# Mutations in a nanobody modelled against a YlxP-like protein

The target was a bacterial YlxP-like protein, possibly a single domain of it, with this sequence: MVLGVLTVEYRLHGNDSLKGKRRIANSLKQKVRNTFNVAIAEVETEDSLTMLRLAVVSVSNSHQHLQSRLDKCLAMMEAVCPEEMVYSDIEIFAAD

The site was a mostly helical surface combining charged, polar and nonpolar side chains. The binder was a nanobody (VHH) that began as: QLQLVESGGGLVQPGGSLRLSCEASGFTSDDFLMYWYRQAPGKQRELVAFIDDDGNIFYADSVKGRFTISRDNAKNTVYLQMNSLRPEDTAIYYCAKWVSISSGGESYWGKGTPVTVSS

Computed backbone of the complex, before any changes:
């Protein structure tokens, strides 16, 4: 069994309210959840107006399938969100 | 040679339909994600739809309910059926294919097929 974590961080140019950030974050989280078999949440940036860090997690018996799923998820997140992605990382590890 | 060839674009009246095709050749991976993007003059590129090898499908909100993406693996071809076309759908439509490399992927682009929706 393998677990995978995709971490991304966006810089929210021009955002000046938590309401504006929540709209961006909730829209993106919903699109990801509706498309891929993953869980997603904001991590570490909840009190920031200008940064949005999201963690995407998933599980598989196949390292290759999990890598592919998270790579596709990253590609989608880059494509659907107009904000600047300043960081991304994928880590896959055994959880037996 | 890795190649993506789009076809099916053209001029159509509002409310009309077009079917775009994208034939992929030279790719050896069973893992794939195929996209349709569009770019109107002076605007940023917009993701329209994608489909992957696991059957996951995405549509942009602006086209949901009007456009349908599908694939024919035997022909290495992905289709975009565009119904109820509007002037704001006018753009060059690009096919793209994501392929896996090391710890990520690379996307390859077709040359585009123009779509004009006008009276």
């Amino acid at each position: 069994m393998v677990l995978g974590v995709l971490t991304v961080e966006y810089r929210l140019h021009g955002n000046d309210s938590l309401k504006g950030k929540r709209r961006i974050a909730n829209s993106l989280k919903q699109k990801v959840r509706n498309t891929f078999n993953v869980a997603i949440a904001e991590v570490e940036t909840e009190d920031s107006l200008t940064m949005l860090r999201l963690a995407v997690v998933s599980v598989s018996n196949s390292h290759q399938h999990l890598q592919s799923r998270l790579d596709k998820c990253l590609a989608m997140m880059e494509a659907v969100c107009p904000e600047e992605m300043v960081y991304s990382d994928i880590e896959i590890f055994a959880a037996d | 040679q890795l190649q993506l060839v789009e076809s099916g674009g053209g001029l159509v009246q509002p409310g009309g339909s077009l079917r775009l095709s994208c034939e992929a050749s030279g790719f050896t991976s069973d893992d794939f994600l195929m996209y349709w993007y569009r770019q109107a003059p002076g605007k940023q590129r917009e993701l329209v739809a994608f489909i992957d090898d696991d059957g996951n499908i995405f549509y942009a909100d602006s086209v949901k309910g009007r456009f349908t993406i599908s694939r024919d693996n035997a022909k290495n071809t992905v289709y975009l059926q565009m119904n109820s076309l509007r002037p704001e759908d006018t753009a060059i439509y690009y096919c793209a294919k994501w392929v896996s490399i090391s710890s990520g992927g690379e996307s390859y682009w077709g040359k585009g097929t123009p779509v004009t929706v006008s009276s």

Numbering is sequential along each chain and follows no antibody scheme. All structures and outcomes were computed, and none was checked by experiment.

On the target, the site comprised the helical residues Lys31, Thr35, Ser68, Asp71, Lys72, Ala75, Met76, Ala79 and Val80, together with Phe36 in a loop. Each step mutated the baseline, meaning the best design so far, and was compared with it.

## Step 1: D31T

D31T, in CDR1, was predicted to improve binding greatly. The binder's Asp31 had only grazed target Ser68. Thr31 formed a hydrogen bond with that serine and lay against both it and target Lys72, while binder Asp53 also settled against the lysine. Threonine offers a hydroxyl and a methyl group, which plausibly suited a spot between a serine and the hydrocarbon stem of a lysine. The mutation entered the baseline.

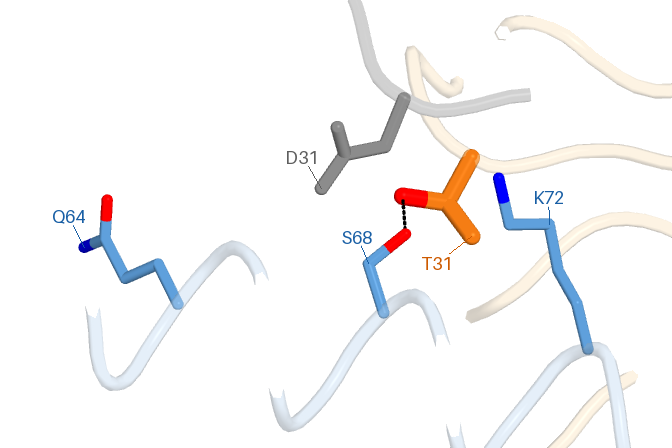
D31T, with the old side chain in gray, the new one in orange, and target Gln64, Ser68 and Lys72 in blue. Each close-up shows one of several predicted models, with close polar atoms joined by dashes; the text counts only contacts that most of the models share.

## Step 2: F32Y+F58Y

The double mutant F32Y+F58Y ranked higher and became the baseline. Each mutation added a hydroxyl to an aromatic ring. In CDR1, residue 32 still made only glancing contact with target Lys72, and in CDR2, residue 58 still rested on target Lys31, Met76 and Val80. These unchanged contacts did not explain the gain, and the step could not assign it to either mutation.

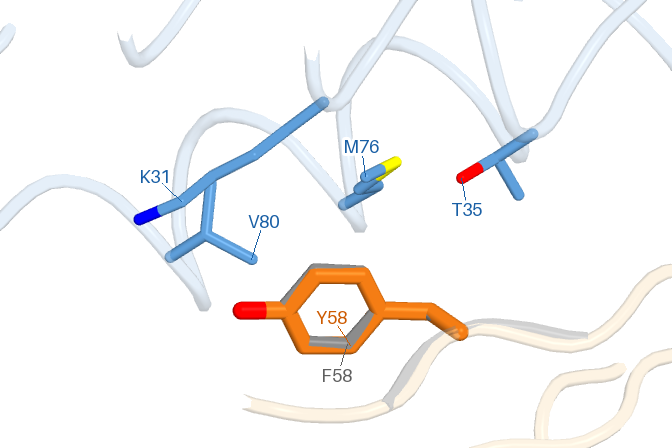
F58Y beside target Lys31, Thr35, Met76 and Val80.

## Step 3: L33D

L33D, in CDR1, was predicted to be severely damaging and was discarded. Like the leucine before it, Asp33 lay against target Lys72, and it added a salt bridge. However, the nanobody shifted. Its Tyr35 and Phe50 reached Lys72 and its Leu47 met target Ala75, while its Thr31 lost hold of Ser68 and Lys72. The new charge pair apparently could not repay the loss of a nonpolar side chain and the original seating.

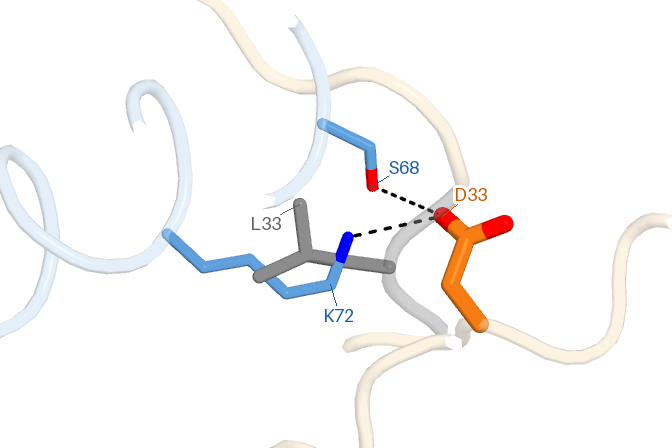
L33D near target Ser68 and Lys72, with the old binder laid onto the new pose.

## Step 4: L33Y+D53R

L33Y+D53R, spanning CDR1 and CDR2, ranked far lower, and the baseline stood. Binder Leu33 and Asp53 had both pressed against target Lys72, the aspartate also forming a salt bridge. The variant could not be placed reliably, so its contacts were unknown. Tyrosine may have crowded the lysine and arginine may have repelled it, but the two effects could not be separated.

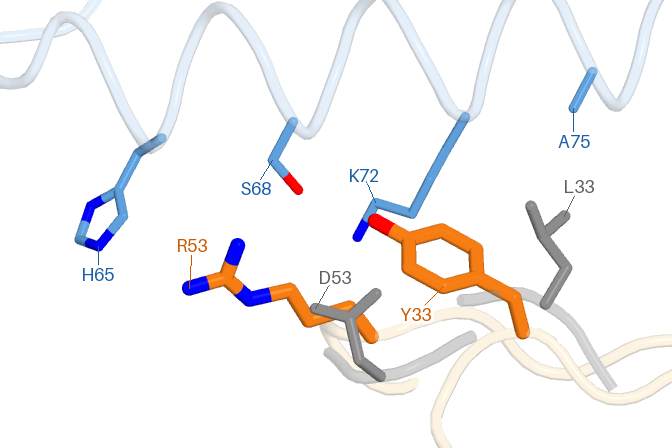
L33Y+D53R superimposed on the earlier design's pose, with target His65, Ser68, Lys72 and Ala75.

## Step 5: Y58L

Y58L made the nanobody much less likely to bind, by the model, and was dropped. Leucine kept the tyrosine's contacts with target Lys31 and Met76 but no longer reached Val80. Binder Tyr37 picked up target Ala79, yet binder Thr31 parted from Ser68 and Asp53 fitted less closely against Lys72. Nonpolar character alone seemed insufficient here without the length and flat face of a ring.

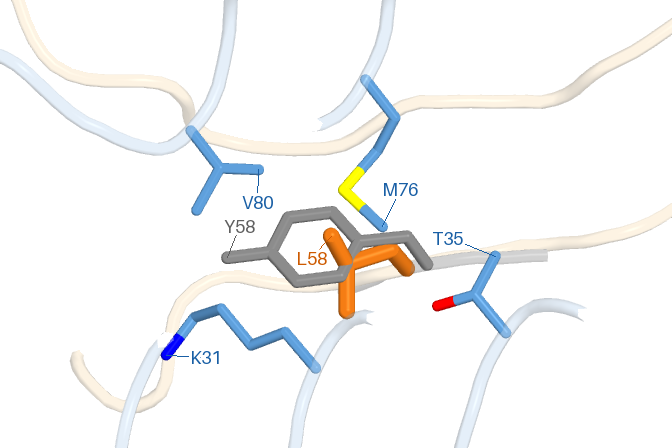
Y58L among target Lys31, Thr35, Met76 and Val80.

## Step 6: Y35M

Y35M, at the end of CDR1, was predicted to be advantageous. The binder's Tyr35 had leaned on target Ala79, whereas Met35 made no lasting contact with the target. Binder Leu47 also lost its contact with target Val80. These losses did not account for the improvement, although a flexible methionine might have let neighbouring side chains settle more comfortably. The mutation was carried forward with D31T, F32Y and F58Y.

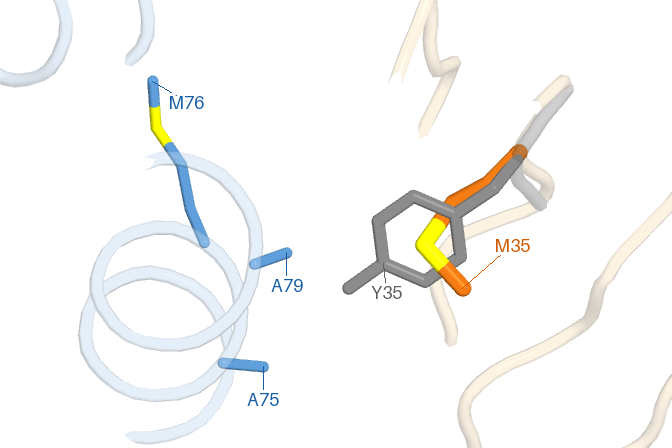
Y35M near target Ala75, Met76 and Ala79.

## Step 7: S103G

S103G, in CDR3, was predicted to be tolerated, ranking about level with the baseline, and was not adopted. Neither serine nor glycine engaged the target steadily, so removing the side chain probably cost little. A hydrogen bond appeared between binder Ser100 and target Asp71 without evident benefit.

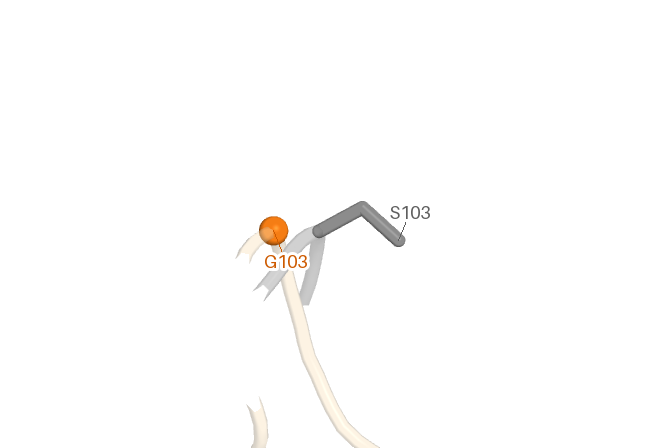
S103G, with no target residue close enough to be drawn.

## Step 8: T31D

The reversion T31D ranked lower, so threonine stayed. This time the binder's Asp31 kept both the hydrogen bond and the close fit with target Ser68. It lost contact with target Lys72, however, and binder Asp53 no longer nestled against that lysine. Together with step 1, this suggested that threonine's value lay partly in the fit around Lys72, beyond its hydrogen bond to the serine.

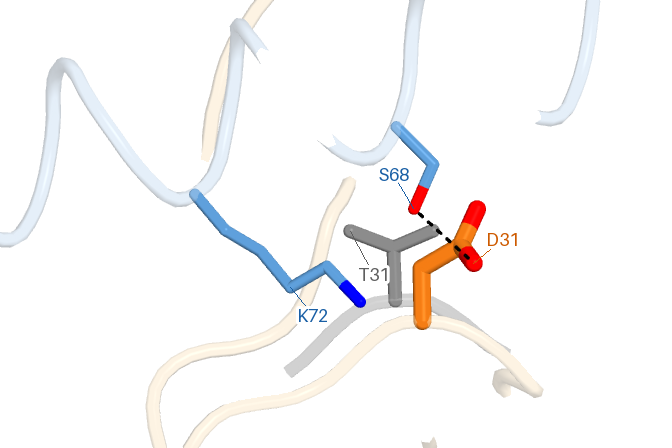
T31D beside target Ser68 and Lys72.

## Step 9: W98M

W98M, in CDR3, was predicted to impair binding sharply and was rejected. Trp98 had spread across target Asp71, Lys72 and Ala75, and methionine retained only Asp71 and Ala75. Binder Thr31 also lost its contacts, although Tyr32 now met target Ser68 and Lys72, and Asp54 hydrogen-bonded to target His65. A slender chain appeared unable to replace the broad, rigid indole, which may also have helped hold CDR1 in position on the target.

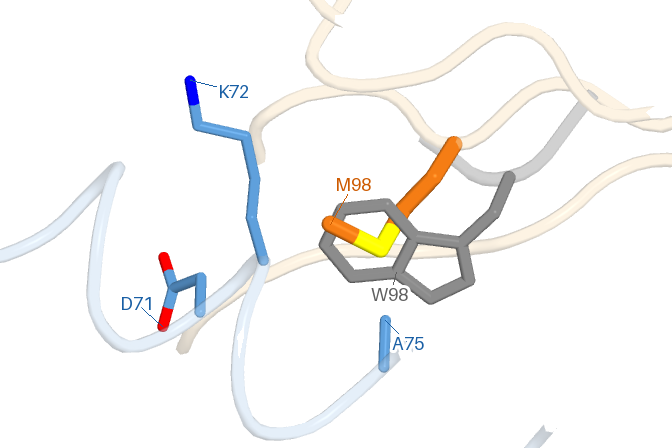
W98M with target Asp71, Lys72 and Ala75.

## Step 10: Y58N

With Y58N the design ranked far lower, leaving the baseline unchanged. Asparagine traded the ring's contacts with target Lys31, Met76 and Val80 for a hydrogen bond to target Thr35. Elsewhere, target Lys31 gained a backbone hydrogen bond with binder Tyr59 and a salt bridge with Asp61, while binder Phe50 and Asn56 came away from target Phe36. The added polar interactions, which compete with water, probably could not make up for the nonpolar surface left uncovered.

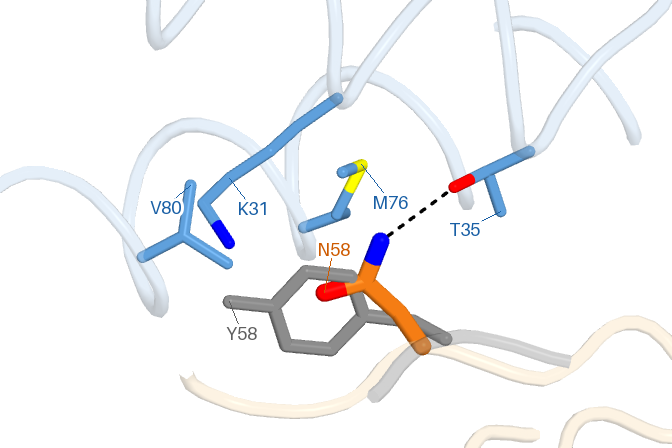
Y58N near target Lys31, Thr35, Met76 and Val80.

## Step 11: I57T+Y58E

The CDR2 pair I57T+Y58E was predicted to be highly damaging and was not kept. Binder Ile57 had brushed target Thr35, whereas Thr57 had no stable partner. Glu58 stayed against target Lys31 but gave up Met76 and Val80. Binder Leu33 moved onto Met76, and Leu47 and Phe50 onto Val80, while the fit loosened at target Phe36, Ser68 and Lys72. A carboxylate would be expected to suit the nonpolar patch poorly, though I57T may have shared the blame.

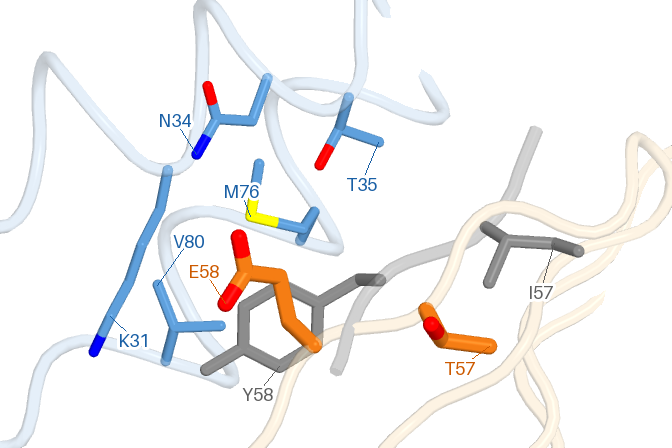
I57T+Y58E with target Lys31, Asn34, Thr35, Met76 and Val80.

## Step 12: Y58F

The reversion Y58F ranked about the same, and the baseline kept its tyrosine. Phenylalanine covered target Lys31, Met76 and Val80 just as tyrosine had, and binder Ser100 gained a hydrogen bond to target Asp71. The ring therefore seemed to matter and its hydroxyl to be dispensable. This hinted that F32Y had contributed the gain in step 2, although that mutation was never tested alone.

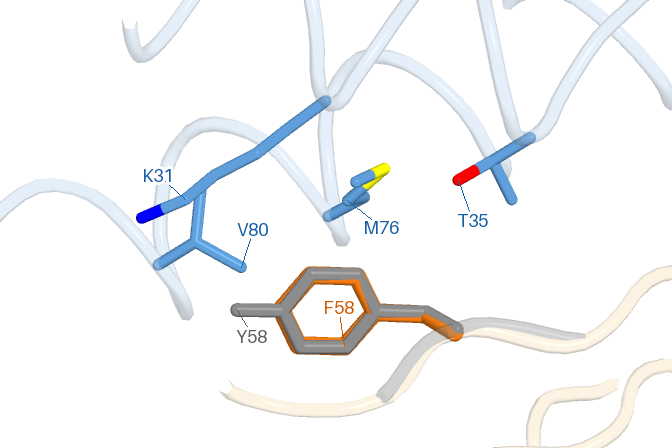
Y58F beside target Lys31, Thr35, Met76 and Val80.

## Step 13: L33Y+D53L

By the model, L33Y+D53L was far less likely to bind, and it was set aside. No dependable arrangement of the complex emerged to compare with the baseline, where binder Leu33 and Asp53 flanked target Lys72. Since leucine is neutral, charge repulsion could not explain both this result and step 4. The two variants shared a bulky Tyr33 and the loss of the Asp53 carboxylate, and either or both could have been responsible.

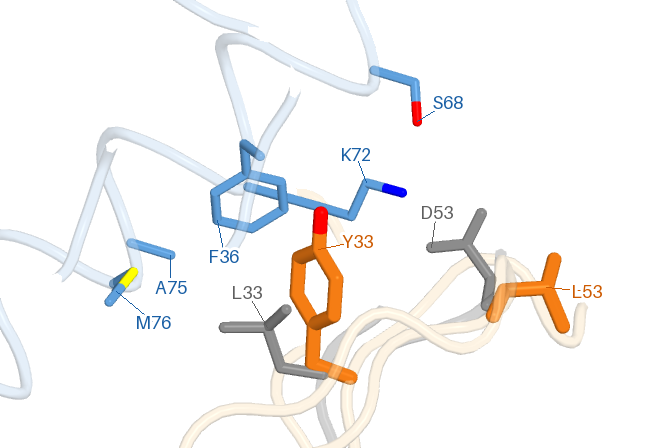
L33Y+D53L laid onto the earlier design's pose, with target Phe36, Ser68, Lys72, Ala75 and Met76.

## Step 14: W98V

W98V ranked much lower, so tryptophan remained. Where the indole had covered target Asp71, Lys72 and Ala75, valine made no persistent contact. Binder Thr31 lost its hydrogen bond to target Ser68, and both Thr31 and Leu33 withdrew from Lys72. Valine was presumably too short to reach the helix, and as in step 9, the disturbance spread to CDR1.

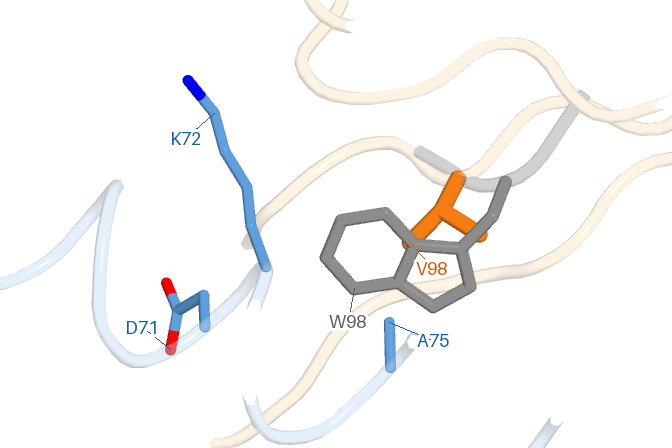
W98V near target Asp71, Lys72 and Ala75.

## Step 15: L33M

L33M was predicted to be tolerated but offered no clear advantage, and leucine was retained. Methionine preserved the contact with target Lys72 and extended to Ala75, while binder Ser100 formed a hydrogen bond with target Asp71. Set against L33D, the result suggested that this position suited a medium-sized nonpolar side chain, with some freedom of shape.

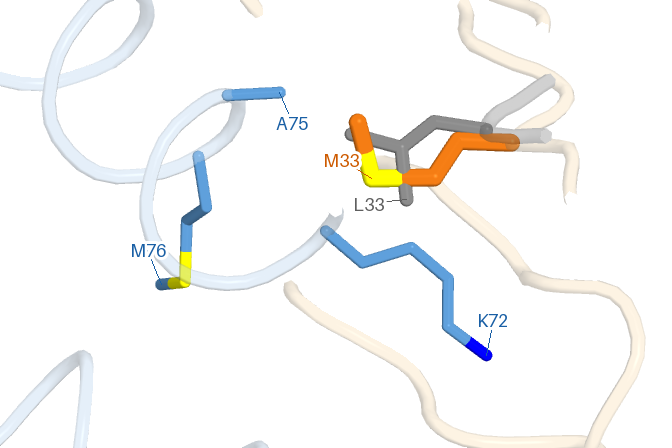
L33M with target Lys72, Ala75 and Met76.

## Step 16: Y58V+W98Q

Y58V+W98Q was predicted to impair binding severely and was discarded. Binder Val58 touched target Lys31, Thr35 and Met76 but missed Val80, and Gln98 merely skimmed target Ala75, leaving Asp71 and Lys72. Binder Thr31 lost its contacts as well. New interactions of binder Leu47 with target Val80, and of Asp61 with target Lys31, did not compensate. The two mutations were not tested separately, but the outcome agreed with the earlier removal of each ring.

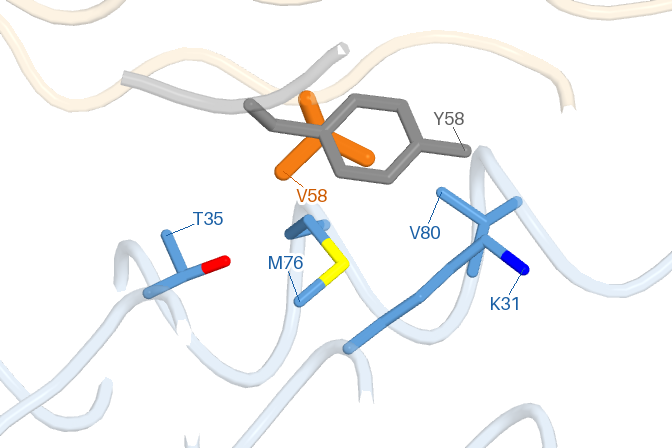
Y58V among target Lys31, Thr35, Met76 and Val80.

## The resulting design: D31T+F32Y+Y35M+F58Y

The best design in the series was the baseline set in step 6. It ranked far higher than the starting nanobody, and its interface was predicted with confidence.

Its sequence was: QLQLVESGGGLVQPGGSLRLSCEASGFTSDTYLMMWYRQAPGKQRELVAFIDDDGNIYYADSVKGRFTISRDNAKNTVYLQMNSLRPEDTAIYYCAKWVSISSGGESYWGKGTPVTVSS

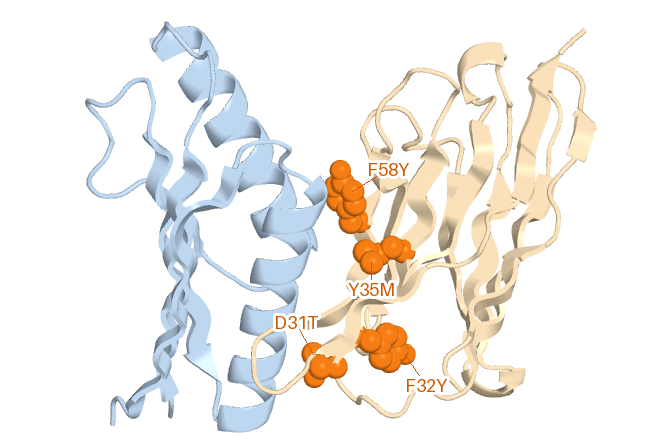
The whole final complex, with the target in pale blue, the binder in pale orange and the side chains that differ from the start as orange spheres.

## What the target asked of a binder

The predictions favored surrounding target Lys72 with both nonpolar surface and negative charge. Binder Thr31, Leu33 and Trp98 lay against it, while Asp52, Asp53 and Asp54 supplied salt bridges. Binder position 31 did better with threonine than aspartate, touching the lysine while hydrogen-bonding to target Ser68. Position 33 accepted leucine or methionine, and no replacement tried at position 98 came close to tryptophan.

On the neighbouring patch, the predictions favored aromatic rings. Binder Phe50 covered target Thr35, Phe36 and Met76, though it was never varied, and either tyrosine or phenylalanine at position 58 spanned target Lys31, Met76 and Val80. Away from the main contacts, methionine was preferred to tyrosine at binder position 35, and position 103 accepted serine or glycine.

The changes to avoid, by the model, were removing the ring at binder position 58 or 98, placing aspartate at 33, and combining tyrosine at 33 with the loss of Asp53. Extra salt bridges and hydrogen bonds did not rescue variants that had given up this close fit.